A glutamate on a short, acidic helical turn marks this site on the YcgL domain-containing protein BFR57_06410 from Idiomarinaceae. The binder is an antibody Fv, numbered sequentially along each chain. Every structure and every effect on binding described here is computed, not measured.

Target sequence: MLCDVFKSSKKSDTYLYLPLGSEFDELPEALVNHFGTPQKIMTINLDKRDQLARISVEELKQHLVEPGYYLQLPPQQESML

Starting Fv: VH: QVQLVQSGAEVKKPGSSVKVSCKASGGTLNKGPVSWVRQAPGQGLEWMGWILLLSKAANYAQKFQGRVIITADESSNTAYMELNSLKSEDTAVYYCAKRDTSLYSSDGERMGPLLDIWGQGTMVTVSS VL: DIVLTQTPLSLPVSLGDQASISCRSSQSLLDEDGSNILHWYLQKPGQSPKLLIYKASNRFSGVPDRFSGSGSGTDFTLKISRVEAEDLGVYFCSQNLHGPRFTFGAGTKLELK

Predicted complex (target, then binder):
Amino acid sequence: MLCDVFKSSKKSDTYLYLPLGSEFDELPEALVNHFGTPQKIMTINLDKRDQLARISVEELKQHLVEPGYYLQLPPQQESML
Amino acid sequence: QVQLVQSGAEVKKPGSSVKVSCKASGGTLNKGPVSWVRQAPGQGLEWMGWILLLSKAANYAQKFQGRVIITADESSNTAYMELNSLKSEDTAVYYCAKRDTSLYSSDGERMGPLLDIWGQGTMVTVSS
Amino acid sequence: DIVLTQTPLSLPVSLGDQASISCRSSQSLLDEDGSNILHWYLQKPGQSPKLLIYKASNRFSGVPDRFSGSGSGTDFTLKISRVEAEDLGVYFCSQNLHGPRFTFGAGTKLELK
């Protein structure tokens, strides 16, 4: 599974993971408007890795199917909820 | 303009499987999800799931989880829906549908994930 | 899952009548940016569904201005100011608040008396 990674133009240290072929404009309205203009920073082949810095590939693949994306927030926002 | 052309009608026995194809012309299926929607005779519309052709990521409605397999061949610009363990209640017209990724509103307003392009439908009849 | 309830299920009319179709959602369809993620489709006999209205009130390209959508949150209405023969068929509301995962109402059949 190939995955694109985007950096937020509006939110510091905020990244969005999308499965290849997913369009940013297909996401929930609130996410699109708060994330701002996406800057693509890389494409990852998830079949060639077991772990990323903050999430396992298995966990990431689950998010990329339901809800269809993974939003990585700065550590203070993500850690407790 | 993208057009979706589906495979022909099928008659199946209970307990068998069916695989319906959906091929795009005049564009690509590689941008945005392709959804599958069915309609039993005289009934409403039921969303079954979606697929992204490039990543092969697929999501299914819970009702169909475990019986539906949505696949794709990006090189042939084609999506497939396979429904297993067919019952008489699965008699329906099966549609593929997607958003036209080349179109926004005339004033550039974001329309989001809509189903504005539909295939012609494929009748699947399950009879014992 | 978000359930959509349409009323009426059958709406007999005469040509030239006004028609009104209701769709109620089990959850609010209003997003944080003020958009209502509810859409209306018409399915004419023997045809695929066609999009009429997106985001509650926006007419899709080529849809006549006799069609209008209104409502917010959980309660939505499709109105036809003067029913024409080409308007007969089944009307569905649909939502996709959480992305490309859709649910549909059961449909309203607009038919001649």
């Amino acid at each position: 599974m190939l995955c694109d990674v985007f950096k937020s133009s509006k939110k510091s240290d905020t990244y969005l993971y999308l499965p290849l072929g997913s369009e940013f404009d297909e996401l929930p309205e609130a996410l699109v408007n708060h994330f701002g203009t996406p800057q693509k920073i890389m494409t990852i082949n998830l079949d060639k890795r077991d772990q990323l810095a903050r999430i396992s590939v298995e966990e990431l693949k689950q998010h990329l199917v339901e809800p269809g994306y993974y939003l990585q927030l700065p550590p203070q926002q993500e850690s407790m909820l | 303009q993208v057009q979706l052309v589906q495979s022909g009608a099928e008659v199946k026995k209970p307990g068998s499987s069916v695989k319906v194809s959906c091929k795009a012309s005049g564009g690509t299926l590689n941008k945005g999800p392709v959804s599958w929607v069915r309609q039993a005779p005289g009934q409403g519309l039921e969303w079954m799931g979606w697929i992204l052709l490039l990543s092969k990521a697929a999501n299914y409605a819970q009702k169909f989880q475990g019986r539906v397999i949505i696949t794709a061949d990006e090189s042939s610009n084609t999506a497939y829906m396979e429904l297993n363990s067919l019952k008489s209640e699965d008699t329906a017209v099966y549609y593929c549908a997607k958003r036209d990724t080349s179109l926004y509103s005339s004033d550039g307003e974001r329309m989001g994930p809509l189903l504005d392009i539909w295939g012609q439908g494929t009748m699947v009849t399950v009879s014992s | 899952d978000i359930v959509l309830t349409q009323t009426p299920l059958s709406l007999p009319v005469s040509l030239g009548d006004q028609a009104s179709i209701s769709c109620r959602s089990s959850q609010s369809l209003l997003d944080e940016d003020g958009s209502n993620i509810l859409h209306w489709y018409l399915q004419k006999p023997g045809q695929s569904p066609k999009l009429l209205i997106y985001k509650a009130s926006n007419r899709f390209s080529g849809v006549p201005d006799r069609f209008s959508g209104s409502g917010s949150g959980t309660d939505f209405t499709l109105k036809i100011s003067r029913v024409e023969a080409e308007d007969l068929g089944v009307y569905f509301c649909s939502q996709n608040l959480h992305g490309p995962r859709f649910t549909f109402g059961a449909g309203t059949k607009l038919e001649l008396k």

That glutamate, target Glu26, and its neighbour Asp25 form salt bridges with heavy-chain Arg99. Heavy-chain Arg110 lies across target Asp25, Glu29 and Val32, while CDR-H1 and CDR-H2 hold the target loop from Pro19 to Glu23.

With heavy-chain Arg110→Pro and light-chain Asp31→Gln, predicted binding comes out weaker than for the parent, here the starting Fv. The mutant cannot be placed reliably. Light-chain Asp31 has no steady partner, so the likelier cost is the arginine's packing and its hydrogen bond to the target Asp25 backbone.

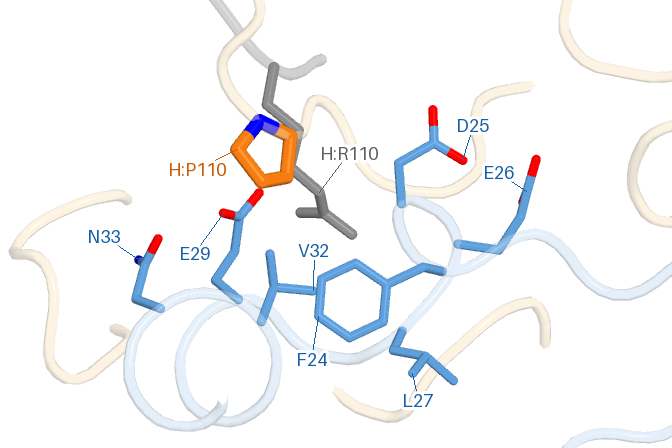
Heavy-chain Arg110→Pro on the parent's pose, old side chain gray and new orange, with target Asp25, Glu29 and Val32 in blue. Only one of the repeated predictions is pictured each time, with dashes for its possible hydrogen bonds; the text goes by what most predictions agree on, which may be fewer bonds.

The heavy-chain Lys31→Tyr and Arg99→Lys mutant is predicted to have reduced affinity. Its geometry is uncertain, but Lys31 normally rests against target Glu23, and a lysine at 99, though still positive, may not span target Asp25 and Glu26 as a guanidinium does.

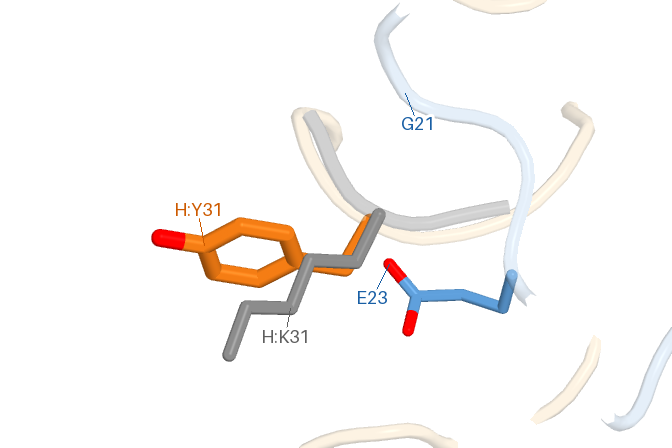
Heavy-chain Lys31→Tyr on the parent's pose, beside target Gly21 and Glu23.

Per the model, heavy-chain Leu54→Phe with light-chain His98→Asp probably impairs recognition. No clear binding mode emerges. A ring may fit poorly where the leucine meets target Leu20 and Gly21, and the aspartate, replacing a residue without steady contacts, adds negative charge against an acidic target.

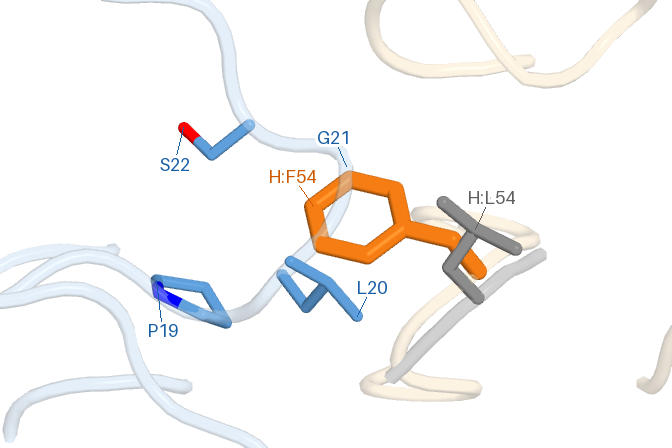
Heavy-chain Leu54→Phe on the parent's pose, along target Pro19 to Ser22.

Following heavy-chain Pro33→Arg and light-chain Asp31→Thr, the Fv is predicted to bind far more strongly. Where proline only grazes target Glu26, arginine packs against it, forms a salt bridge and adds a hydrogen bond from its own backbone. It also hydrogen-bonds to target Ser22 and the Gly68 backbone. Heavy-chain Arg99 gives up its bridge to Glu26, while heavy-chain Arg110 gains one to Asp25. Removing a carboxylate near target Glu29 may help too, so the credit cannot be divided. This mutant becomes the parent.

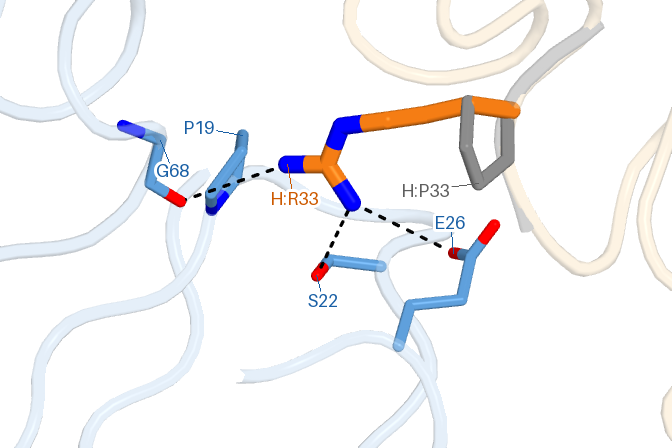
Heavy-chain Pro33→Arg among target Pro19, Ser22, Glu26 and Gly68.

Heavy-chain Gly32→Ser with Arg99→Tyr is expected to weaken the complex greatly. There is no dependable structure, but tyrosine cannot keep the salt bridge to target Asp25, and a side chain at 32 may disturb the backbone hydrogen bond with target Gly21.

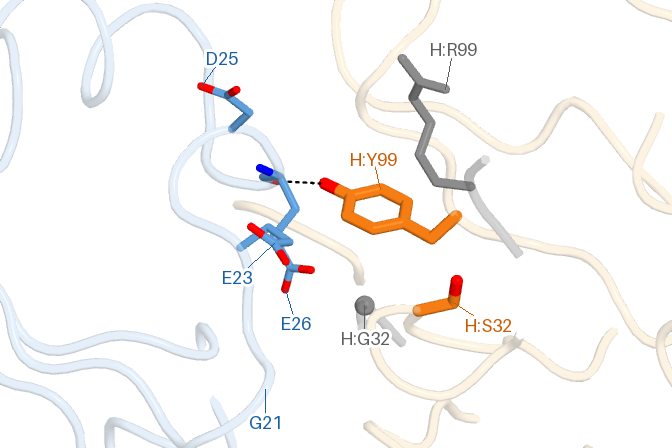
Heavy-chain Arg99→Tyr and Gly32→Ser with target Gly21, Glu23, Asp25 and Glu26.

With heavy-chain Leu52→Phe and light-chain Lys55→Asn, computed binding comes out far weaker. In the parent, the leucine nestles against target Pro19, Gly21 and Ser22, and the lysine pairs with target Glu29. Crowding and a lost charge are both plausible, though the mutant's placement is unresolved.

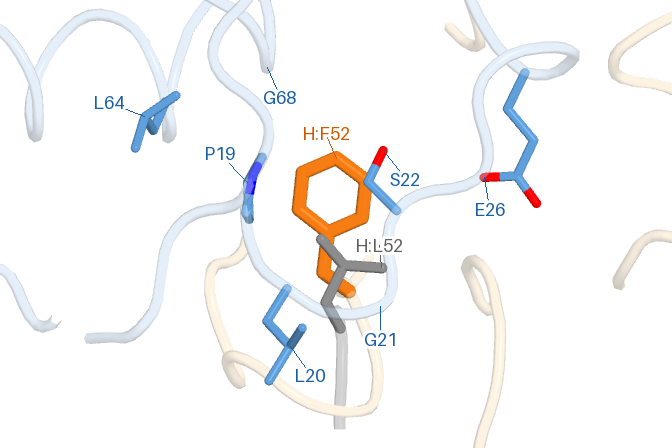
Heavy-chain Leu52→Phe beside target Pro19, Gly21 and Ser22.

For the modelled complex, heavy-chain Arg33→Tyr with Arg110→Phe is a strongly affinity-reducing change. These arginines supply salt bridges to target Asp25, Glu26 and Glu29, which neutral rings cannot replace. That may be why the Fv finds no settled position.

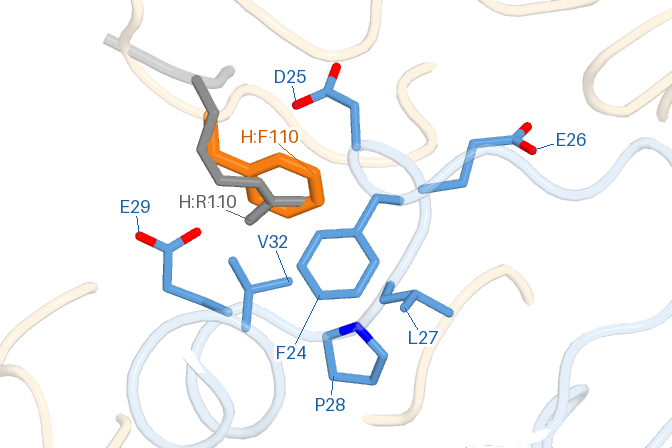
Heavy-chain Arg110→Phe on the parent's pose, near target Asp25, Leu27, Glu29 and Val32.

Per the model, heavy-chain Pro113→Asn with light-chain Pro100→Tyr probably enhances recognition. The light-chain proline only brushes target Glu26 and Pro67, whereas tyrosine lies against both, plus Leu27 and Gly68. The asparagine keeps its predecessor's packing on Glu26, although heavy-chain Arg33 loses its own. A better-filled patch is the natural reading, but neither mutation is tested alone. Both are carried forward.

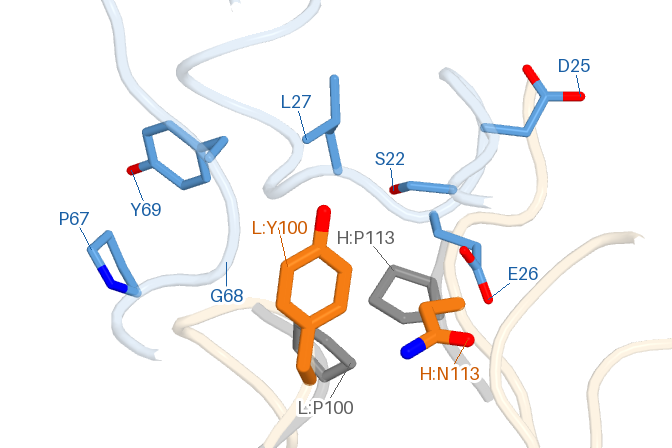
Light-chain Pro100→Tyr and heavy-chain Pro113→Asn with target Glu26, Leu27, Pro67 and Gly68.

Following heavy-chain Thr101→Tyr and light-chain Gly99→Arg, the Fv is expected to bind far more weakly. The threonine sits against target Glu23 and the glycine skims Glu26 and Pro28. Either spot may lack room for a large residue, though no reliable structure confirms it.

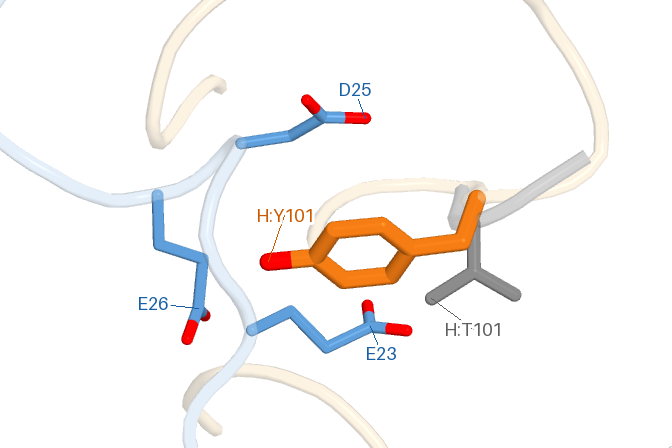
Heavy-chain Thr101→Tyr on the parent's pose, near target Glu23, Asp25 and Glu26.

Heavy-chain Asn30→His with light-chain Tyr100→Phe is expected to strengthen the complex. Phenylalanine covers the same target residues as tyrosine, suggesting the hydroxyl is dispensable, and histidine, like asparagine, hardly reaches target Gly21. Heavy-chain Arg33 regains its packing on target Glu26, but otherwise the contacts do little to explain the gain. This is the new parent.

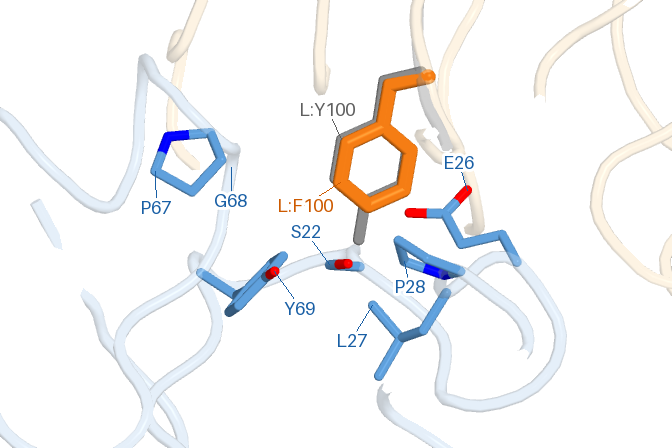
Light-chain Tyr100→Phe against target Glu26, Leu27, Pro67 and Gly68.

With heavy-chain Asn113→Arg and light-chain Thr31→Leu, predicted binding comes out far weaker. Locally the interface looks richer: arginine hydrogen-bonds to the backbone of target Glu26 and Leu27, and leucine makes fuller contact with Glu29. However, heavy-chain Arg33 loses its packing on Glu26, heavy-chain Arg110 its bond to the target Phe24 backbone, and light-chain Asp33 its packing on target Asn33. The added bulk may unsettle better interactions nearby.

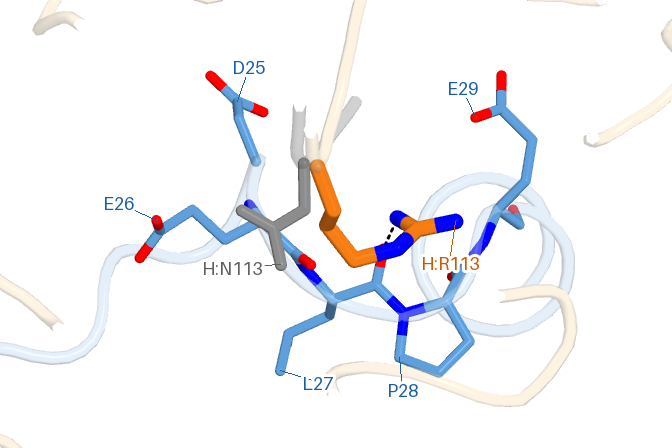
Heavy-chain Asn113→Arg beside target Glu26, Leu27 and Pro28.

The heavy-chain Thr101→Asn and Asn113→Pro mutant is predicted to have sharply reduced affinity. Position 101 stays marginal to target Glu23, and the restored proline meets Glu26 and Pro28. The damage seems indirect: heavy-chain Arg99 trades its Asp25 salt bridge for packing on Glu26, heavy-chain Arg33 stops packing there, and light-chain Phe100 loses target Pro67.

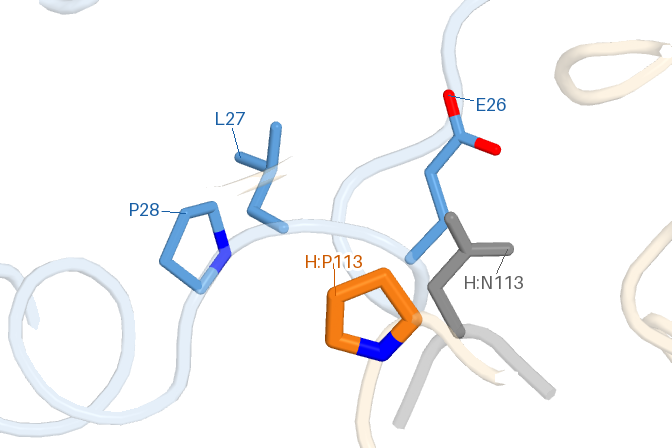
Heavy-chain Asn113→Pro beside target Glu26, Leu27 and Pro28.

Per the model, heavy-chain Gly32→Glu with light-chain Ile37→Trp probably impairs recognition severely. Tryptophan rests on target Glu29 as isoleucine does, but the glutamate loses glycine's backbone hydrogen bond with target Gly21. Its heavy-chain neighbours Lys31 and Arg33 also shed contacts, suggesting a displaced CDR-H1 that new CDR-H3 contacts cannot make up for.

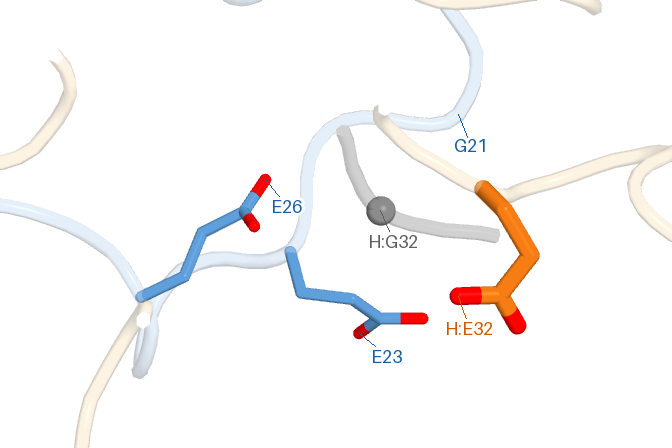
Heavy-chain Gly32→Glu with target Gly21, Glu23 and Glu26.

Following heavy-chain Ser55→Arg and light-chain Phe100→Arg, the modelled Fv binds far more weakly. Its orientation is uncertain. The small serine hydrogen-bonds to the target Leu20 backbone and the phenylalanine covers a largely nonpolar patch, so neither site seems suited to a long cation, even on an acidic target.

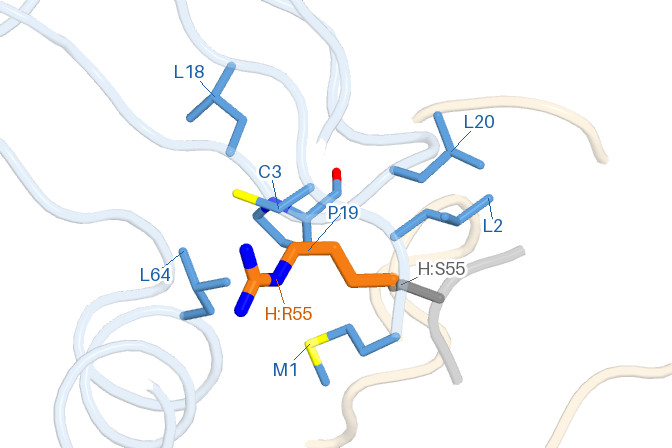
Heavy-chain Ser55→Arg on the parent's pose, near target Met1, Pro19 and Leu20.

Heavy-chain Arg99→Ile with light-chain Phe100→Gly is expected to weaken the complex greatly. No trustworthy arrangement results, presumably because the mutations remove both the charge paired with target Asp25 and the ring covering Leu27 and Pro67.

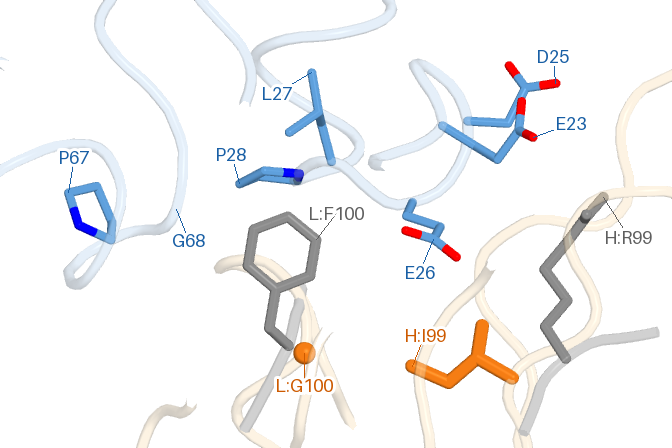
Light-chain Phe100→Gly and heavy-chain Arg99→Ile with target Asp25, Glu26, Leu27 and Pro67.

With heavy-chain Arg33→Tyr and Ser55→Ile, predicted binding comes out far weaker than for the parent. The new contacts cannot be read with confidence, but tyrosine offers target Glu26 no countercharge, and branched isoleucine may crowd the hydrogen bonding at target Leu20.

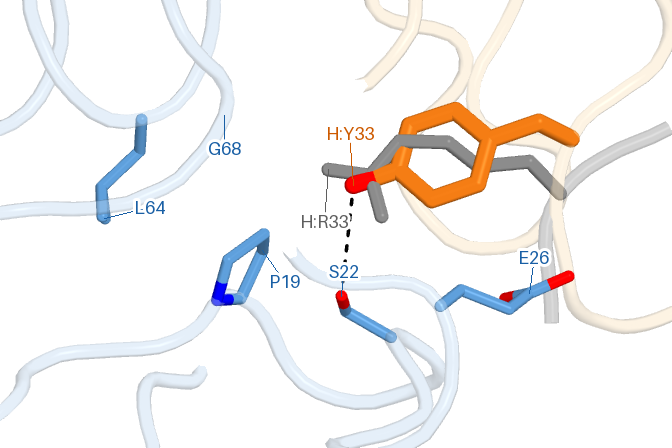
Heavy-chain Arg33→Tyr among target Ser22, Glu26 and Gly68.

The best design therefore carries heavy-chain Asn30→His, Pro33→Arg and Pro113→Asn with light-chain Asp31→Thr and Pro100→Phe. Its interface is confidently modelled, and its predicted binding is far stronger than at the start.

Final Fv: VH: QVQLVQSGAEVKKPGSSVKVSCKASGGTLHKGRVSWVRQAPGQGLEWMGWILLLSKAANYAQKFQGRVIITADESSNTAYMELNSLKSEDTAVYYCAKRDTSLYSSDGERMGNLLDIWGQGTMVTVSS VL: DIVLTQTPLSLPVSLGDQASISCRSSQSLLTEDGSNILHWYLQKPGQSPKLLIYKASNRFSGVPDRFSGSGSGTDFTLKISRVEAEDLGVYFCSQNLHGFRFTFGAGTKLELK

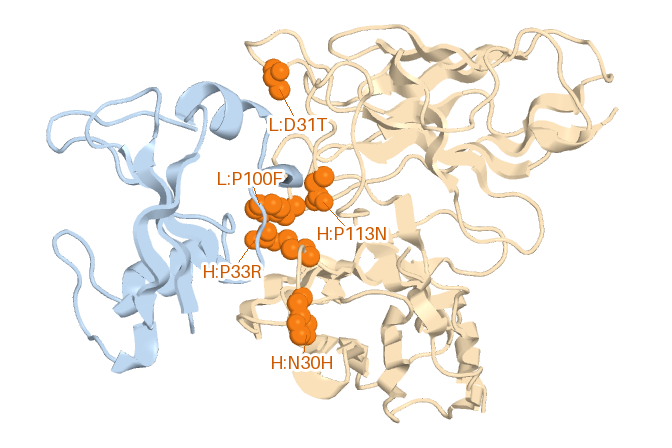
The final complex, target pale blue and binder pale orange, with side chains that differ from the start as orange spheres.

The predictions favor positive charge placed precisely on the target's acids: heavy-chain Arg33 on Glu26, heavy-chain Arg99 on Asp25, heavy-chain Arg110 and light-chain Lys55 on Glu29, and light-chain Arg101 on Glu66. They also favor an aromatic ring at light-chain 100, over target Leu27, Pro67 and Gly68. Along the target loop from Pro19 to Ser22, the preference is for a close fit, with heavy-chain Gly32 and Ser55 making backbone hydrogen bonds and heavy-chain Leu52 and Leu54 packing alongside.

Because the mutations come in pairs, each single-position rule is an inference. On that footing, avoid replacing the interface arginines, enlarging the residues against that loop, or adding acidic side chains near the site. Arginine is no general remedy either: mutants placing it at heavy-chain 55 or 113, or light-chain 99 or 100, are all predicted to bind far more weakly, even where it makes new contacts.